# Editing a nanobody against a PsbP C-terminal domain-containing protein

The target was a PsbP C-terminal domain-containing protein from Cytophagales.

Target sequence, possibly a single domain: MKYFFIFSTILVLFTSFAAPKFKTVNITKEISVTLPQDFGVMPDDVIATKYPSPRKPLAAYTSPNRLVDFVVTERPSMFHKDDLKMVQQFYKTSINSKYSDVKFIREEISKIKKQDFVIFEFTSTVRDEDRKTNRLAPIRRYTIVQYAVYNEKLYIFTINVPIDLKPAWEKSATQIMESIKVG

Starting nanobody, numbered sequentially along the chain: EVQLVESGGGLVQPGGSLRLSCAASGRTFSLLAMAWFRQAPGQEREFVAGILLGLDFPLYADSVRGRFTNSRDNSKNTLYLQMNSLRAEDTAVYYCAASTKRAGKSVTSPERYDYWGQGTLVTVSS

Predicted structure:
């Protein structure tokens, strides 16, 4: 009787321990990512507030508290898949012009799951003078952004993390971005 | 149809400067890229500098970065190449090229460009 109940309790604990924390998300038939299970689709009104743009993202996901965002943008590419040094040249300039300050942690061109990416990992600051509507403390973020040319389109994958959450999220953000499959 | 006419080539001493112009006419609204290529005797055509028109961003070959400046006057449909600190190895026929194609080929590949000018000779000699 006692070891039967102990055995049943151990089995239940092992099945609960094995519950998945990450899920594969299919963005398109050819593009997927592995995200934390509790990430949800970002509602359109939240996208419009956080990421104002004339072009809607291909996909946007966020954490339950809406602090960590994963965003995918698709556009026609002016660059060929062999132009990745020029992609790197252009988007480094674009990143530096977008924020008050940028500190690059990683800048590389590397292959993930048979697709070449231009990769930037950085921290950024947007100061009050650069925000049209706010006189608030500077906004500081940790970002990994990855650029891929595939089927004559440019895909931009971004994970945005508030700077205070960088120590807790750095490993997971890297894992998410390394899970991206194109093609 | 697009027509490209280069000008500004000539003879210059090492360390000198030249400014090339490429005037585009015709259906220029359809253009997605413009570039300068050069060809020295016995060499293949080589990418020098370009502009992706949708991004309005100049691109350079490593051999000319810091010495050449590529710019565009949108009101005149004219591409400029300011060439400073010229060297003997810059001697070539310089061609203006333009493309209506999206990125089917590399920006540095001549096959990306469907319109070409006649070329202008640049000679750098002491």
């Amino acid at each position: 009787m006692k070891y039967f109940f102990i055995f049943s309790t151990i089995l239940v604990l092992f099945t609960s321990f094995a519950a998945p924390k990450f899920k594969t998300v299919n963005i398109t038939k050819e593009i997927s990512v592995t995200l934390p299970q509790d990430f949800g689709v970002m509602p359109d009104d939240v996208i419009a507030t956080k990421y104002p743009s004339p072009r809607k993202p291909l996909a946007a996901y966020t954490s339950p508290n809406r602090l960590v965002d994963f965003v995918v943008t698709e556009r026609p590419s002016m660059f060929h898949k062999d132009d990745l040094k020029m992609v790197q040249q252009f988007y480094k300039t674009s990143i530096n012009s977008k924020y008050s300050d940028v500190k690059f942690i990683r800048e590389e061109i590397s292959k993930i799951k048979k697709q070449d990416f231009v990769i930037f990992e950085f921290t950024s600051t947007v100061r009050d003078e650069d925000r049209k509507t706010n006189r608030l403390a500077p906004i500081r973020r940790y970002t990994i952004v990855q650029y891929a040319v595939y089927n004559e389109k440019l895909y931009i994958f971004t994970i945005n993390v508030p700077i205070d959450l960088k120590p807790a999220w750095e490993k997971s953000a890297t894992q998410i971005m390394e899970s991206i499959k194109v093609g | 149809e697009v027509q490209l006419v280069e000008s500004g080539g000539g003879l210059v001493q090492p360390g000198g400067s030249l400014r090339l112009s490429c005037a585009a006419s015709g259906r220029t609204f359809s253009l997605l890229a413009m570039a300068w290529f050069r060809q020295a005797p016995g060499q293949e055509r080589e990418f020098v500098a370009g502009i992706l028109l949708g991004l309005d961003f100049p691109l350079y070959a490593d051999s000319v970065r810091g010495r050449f400046t590529n710019s565009r006057d949108n009101s005149k449909n004219t591409l400029y190449l300011q060439m400073n600190s010229l060297r003997a190895e810059d001697t070539a026929v310089y061609y203006c090229a333009a493309s209506t194609k999206r990125a089917g080929k590399s920006v540095t590949s001549p096959e990306r460009y469907d319109y070409w000018g006649q070329g202008t000779l640049v000679t750098v000699s002491s």

All structures and effects on binding here were predicted by a computational model rather than measured.

## L52V and T108F

Computed binding went down sharply with L52V and T108F, so the starting design remained the baseline. In the binder's CDR2, L52 had rested against target M78 and F79, while T108 in CDR3 only grazed target D83 and M86. The model could not place the mutant reliably. Valine may have been too short, or phenylalanine too bulky, but the pairing left the cause open.

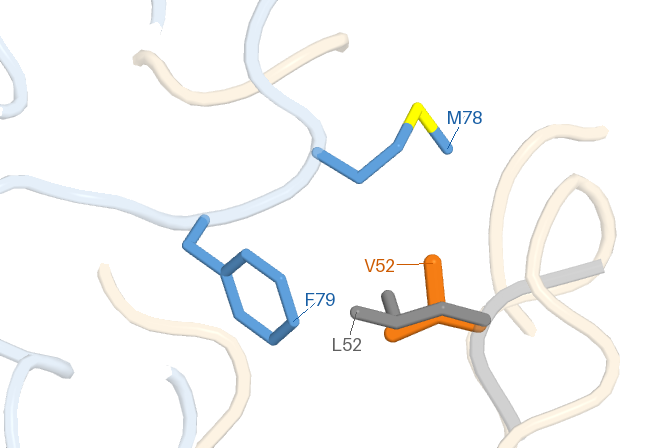
Binder edit L52V beside target M78 and F79, with the old side chain gray, the new one orange and target residues blue. Dashes in these pictures mark polar contacts in a single prediction; the text goes by what most predictions agree on, which may be fewer bonds.

## A103F and T108F

Combining A103F with T108F made the nanobody far less likely to bind, by the model, and neither edit was kept. The small CDR3 residue A103 had fitted against target M78, F79 and H80. An aromatic ring might have crowded that loop, though no trustworthy pose emerged to show it. T108F, shared with the previous mutant, could equally have accounted for both results.

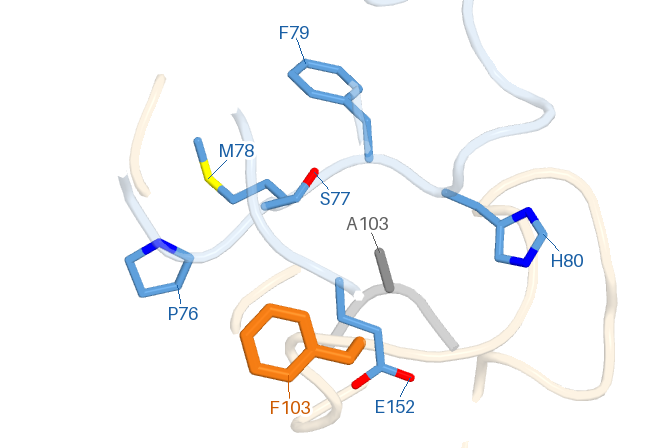
Binder edit A103F with target P76 through H80 and E152.

## F57G and T108Y

F57G with T108Y was predicted to impair binding severely and was dropped. The ring of CDR2 residue F57 had lain across Q89, F90 and T93 on a target helix. Glycine removed that hydrophobic surface and probably loosened the backbone, while tyrosine put another large ring at binder position 108. Either could explain why the model found no convincing complex.

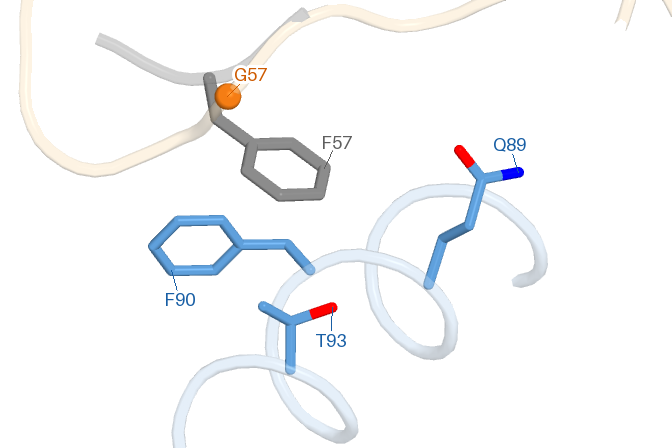
Binder edit F57G, overlaid on the baseline pose, with target Q89, F90 and T93.

## L52M and G104K

L52M and G104K left computed binding about the same, and the baseline stood. Binder M52 covered target M78 and F79 as leucine had, suggesting that a flexible hydrophobic side chain could do the same job. In CDR3, G104 had only brushed target H80 and E152, whereas K104 made a backbone hydrogen bond to H80 and leaned on E152. Those additions brought the pair no clear net gain.

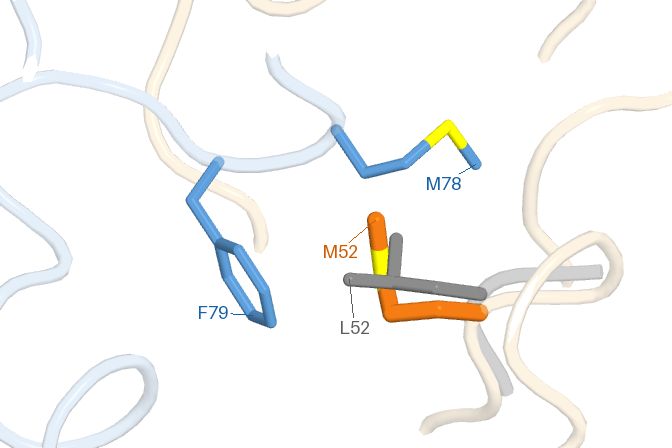
Binder edit L52M next to target M78 and F79.

## F57L and T108D

The mutant carrying F57L and T108D was much less likely to bind, by the model, and was set aside. Its placement was uncertain. Leucine may have covered target Q89, F90 and T93 less fully than the binder's phenylalanine had. Aspartate at binder position 108 also introduced a negative charge where threonine had sat near target D83, so repulsion was another plausible cause.

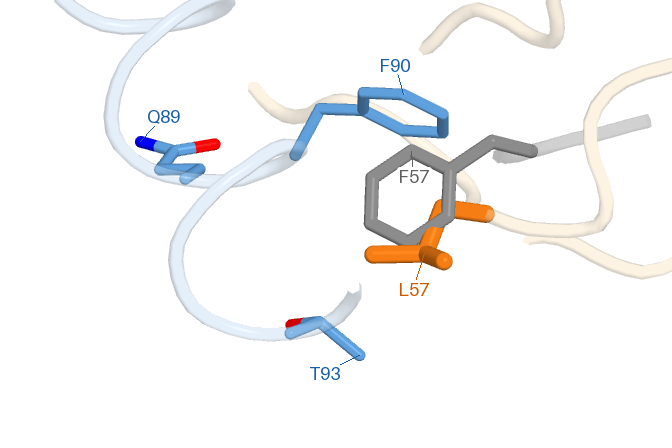
Binder edit F57L with target Q89, F90 and T93.

## A103T and S106H

Together, A103T and S106H were expected to hurt a great deal, and the baseline was unchanged. Binder A103 had nestled against target M78 through H80, and S106, also in CDR3, had hydrogen-bonded to target D83. A branched threonine might have fitted poorly, or histidine's ring might have been awkward beside D83. Without a dependable pose, the two could not be distinguished.

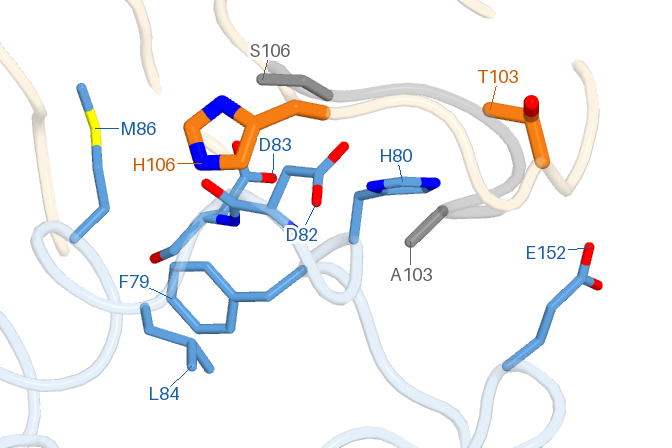
Binder edits A103T and S106H, overlaid on the baseline pose, with target residues including F79, H80, D82 and D83.

## F29S and S106K

With F29S and S106K, computed binding went up sharply, and this mutant became the baseline. Binder position 29, in CDR1, made no lasting target contact before or after. K106 traded serine's hydrogen bond to target D83 for packing along H80, D82 and D83. A long, positively charged side chain plausibly suited that acidic loop, although a contribution from F29S could not be excluded.

Elsewhere, binder F57 left target Q89 and picked up S94 and S97. Binder L59 gained target F90, and binder A103 eased away from target F79.

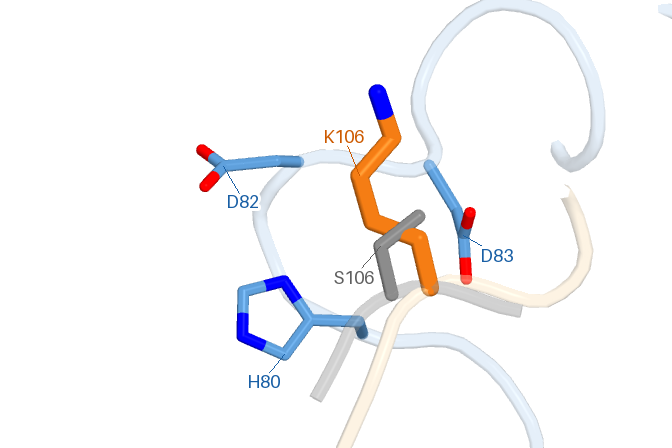
Binder edit S106K beside target H80, D82 and D83.

## L32V and R112K

Against the new baseline, L32V and R112K were predicted to impair binding heavily, and were discarded. CDR1 residue L32 had made only glancing contact with target M78, while CDR3 residue R112 had hydrogen-bonded to the M78 backbone. The mutant had no reliable docking position. Lysine preserved the charge, so arginine's reach and hydrogen-bonding geometry may have mattered, unless the damage came from L32V.

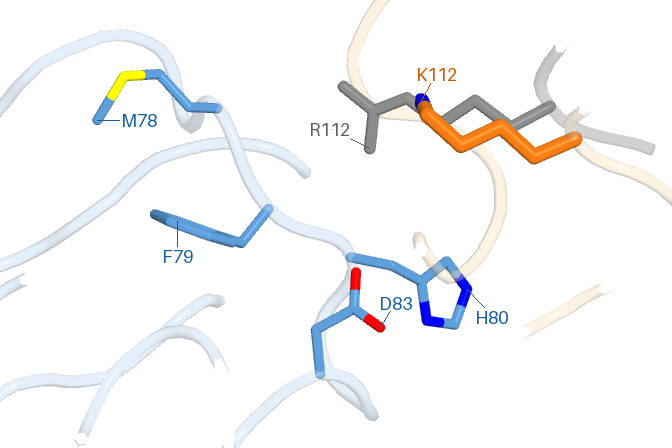
Binder edit R112K with target M78, F79, H80 and D83.

## A103L and R112S

Computed binding fell steeply for A103L with R112S, and neither was carried forward. Binder A103 had lightly touched target S77 through H80, and binder R112 had bonded to the target M78 backbone. Neither replacement held a steady contact.

Binder L52, L55 and F57 also lost target M78, F79 and S94, respectively, while binder F47, F57 and D62 gained target M86, Q89 and K85. This suggested that the nanobody had tipped away from the target's M78 loop toward the start of the helix.

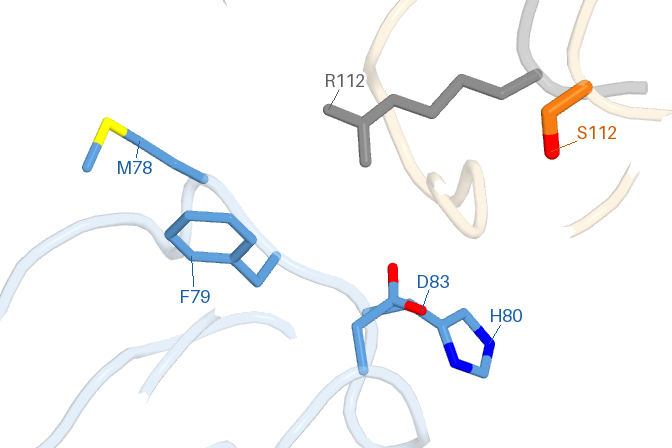
Binder edit R112S with target M78, F79, H80 and D83.

## L32K and R102L

L32K plus R102L made binding far less likely, by the model, so the baseline held. CDR3 residue R102 had stretched along target P76, S77 and M78, but leucine reached only M78. Binder K32 lost the faint contact that L32 had with that methionine. Farther off, binder F57 let go of target S94 and S97, and binder L59 of target F90, as though changes at the loop had unsettled the helix contacts too.

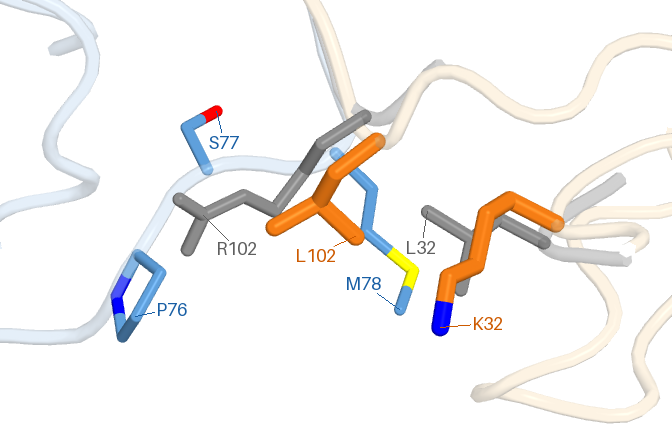
Binder edits R102L and L32K with target P76, S77 and M78.

## L59Y and V107R

L59Y and V107R were expected to hurt badly and were not retained. CDR2 residue L59 had sat against target M86 and F90. In CDR3, V107 had pressed on target D83 and hydrogen-bonded to it through the backbone. Arginine might seem a natural partner for aspartate, but its bulk could have displaced that bond, and tyrosine could have crowded the hydrophobic helix surface. The predicted complex was too uncertain to tell.

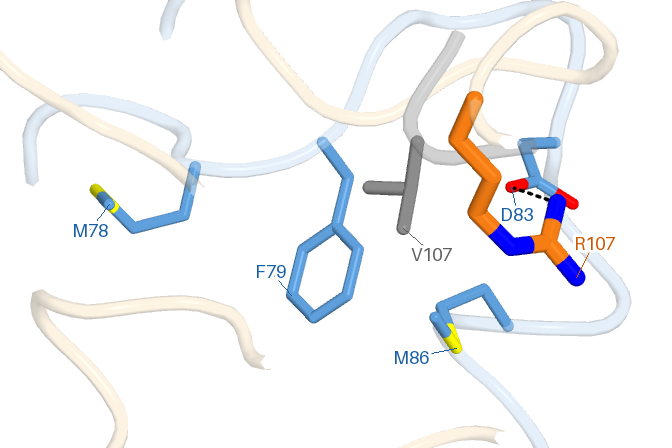
Binder edit V107R among target M78, F79, D83 and M86.

## R102E and R112S

Computed binding went down with R102E and R112S, plainly but less steeply than in the earlier losses, and the baseline stayed. Binder E102 no longer lay along target P76 through M78, and binder S112 lacked the bond to the M78 backbone.

As in the other R112S mutant, CDR2 lost contacts with target M78, F79 and S94, while new ones formed at target K85, M86 and Q89. The repetition hinted that R112 helped set the binder's orientation. The contacts did not explain the milder decline.

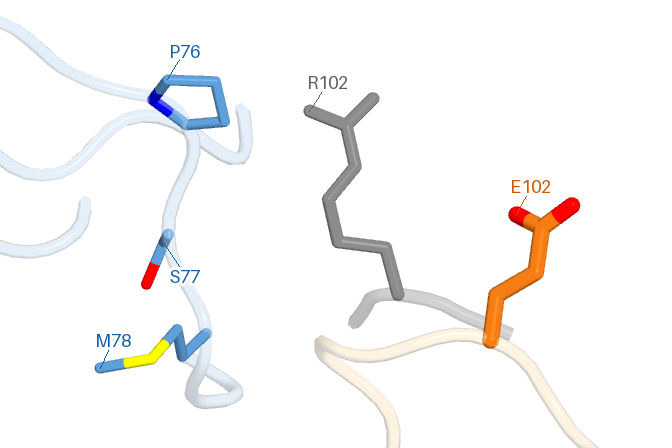
Binder edit R102E with target P76, S77 and M78.

## R102K and T108N

The model judged the R102K and T108N mutant much less likely to bind, and it was dropped. Binder R102 had covered target P76 through M78, and in this baseline T108 rested on target M86. Although both swaps were chemically mild, no credible pose remained. Lysine lacked arginine's flat guanidinium group and asparagine lacked threonine's methyl, either of which may have supplied useful packing.

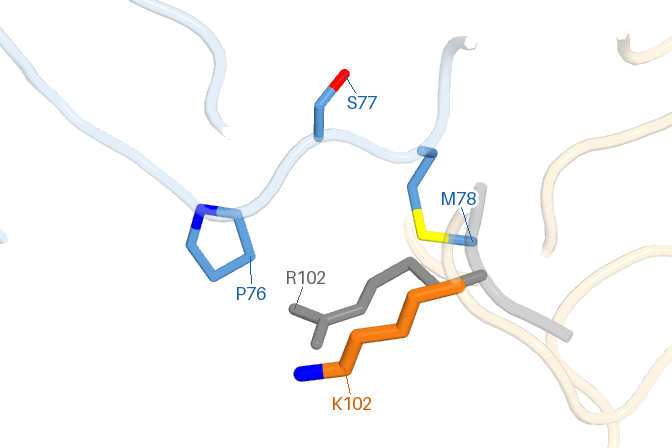
Binder edit R102K beside target P76, S77 and M78.

## L53Y and A103S

L53Y with A103S was predicted to improve binding, and both edits entered the baseline. In CDR2, Y53 only skimmed target M78, as leucine had. Binder S103 kept alanine's light contacts with target S77 through H80 and added a faint one with E152. Serine may have offered a compact polar group to that polar edge, but these small differences did not really explain the gain, and neither edit was tested alone.

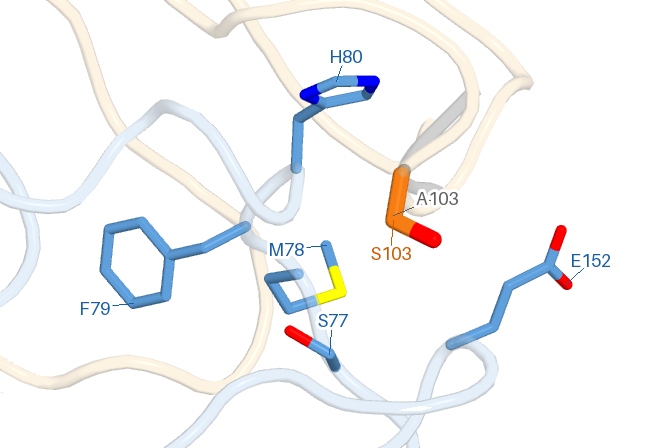
Binder edit A103S with target S77 through H80 and E152.

## R102L and V107A

Relative to that baseline, R102L and V107A sent computed binding far down, and both were rejected. Binder R102 had spanned target P76 through M78, and binder V107 had both packed against and bonded to target D83. The model could not settle on a pose. Leucine may again have offered too little reach, while alanine, though still capable of a backbone hydrogen bond, may have lacked the packing to support it.

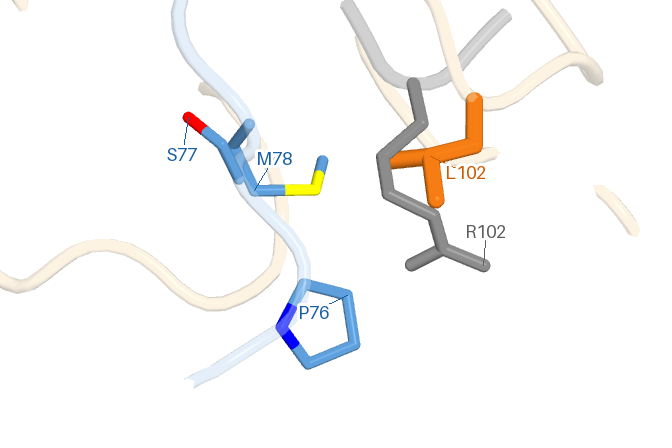
Binder edit R102L, overlaid on the baseline pose, with target P76, S77 and M78.

## L32H and G104V

L32H and G104V were expected to hurt severely, leaving the baseline in place. Binder L32 and G104 had only grazed target M78 and H80, respectively, yet the mutant could not be positioned with confidence. Lysine had been tolerated at position 104 alongside L52M, so glycine did not appear essential. Valine's branching may have strained CDR3, or histidine may have disturbed packing within the binder.

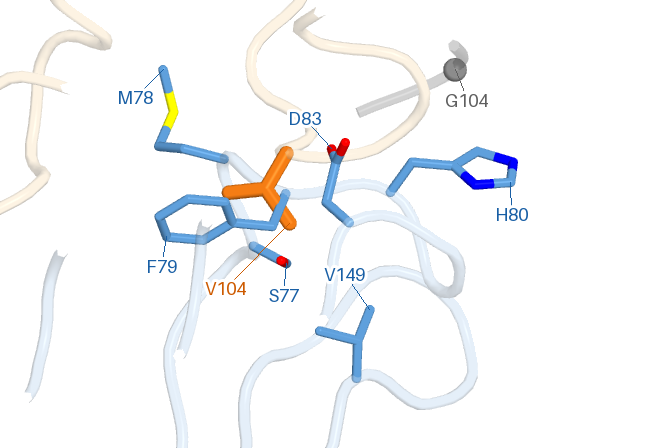
Binder edit G104V, overlaid on the baseline pose, with target S77 through H80, D83 and V149.

## The final design and what the predictions favored

The best design carried F29S, L53Y, A103S and S106K. By the model, it was far more likely to bind than the starting nanobody, and its interface was predicted with confidence.

Final sequence: EVQLVESGGGLVQPGGSLRLSCAASGRTSSLLAMAWFRQAPGQEREFVAGILYGLDFPLYADSVRGRFTNSRDNSKNTLYLQMNSLRAEDTAVYYCAASTKRSGKKVTSPERYDYWGQGTLVTVSS

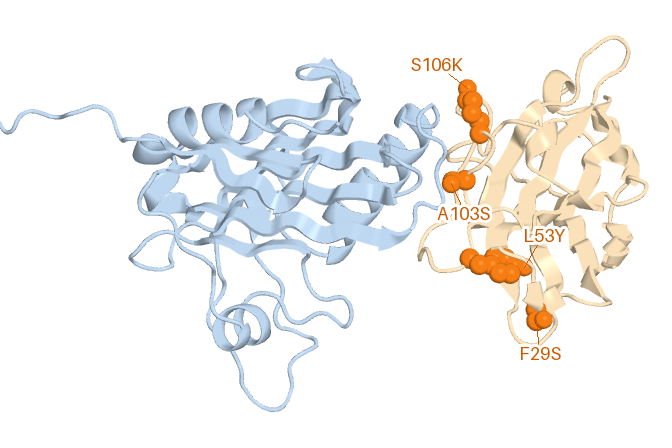
The final complex, with the target pale blue, the binder pale orange and the side chains changed by F29S, L53Y, A103S and S106K as orange spheres.

The predictions favored a hydrophobic CDR2 over the target's M78, F79, M86 and F90, supplied by binder L52, L55 and L59, with aromatic F57 extending along the target helix from F90 to S97. Methionine also appeared acceptable at binder position 52. The framework added a polar rim: Y60 made a backbone hydrogen bond to target Q89, R65 rested on the same glutamine, and D62 formed a salt bridge with target K85.

In CDR3, they favored long, basic side chains at specific places. Binder R102 ran along target P76 through M78, and K106 lay beside target H80, D82 and D83. Binder R112 joined a hydrogen bond to the target M78 backbone with a salt bridge to D83. Between these, the preferred residues were compact: alanine or serine at 103, valine at 107 against target D83, and threonine at 108 against target M86.

Because edits came in pairs, the warnings for individual binder positions remained tentative. The predictions disfavored mutants that replaced L32, R102, V107, T108 or R112, even conservatively, along with those that removed the ring at 57 or put anything larger than serine at 103.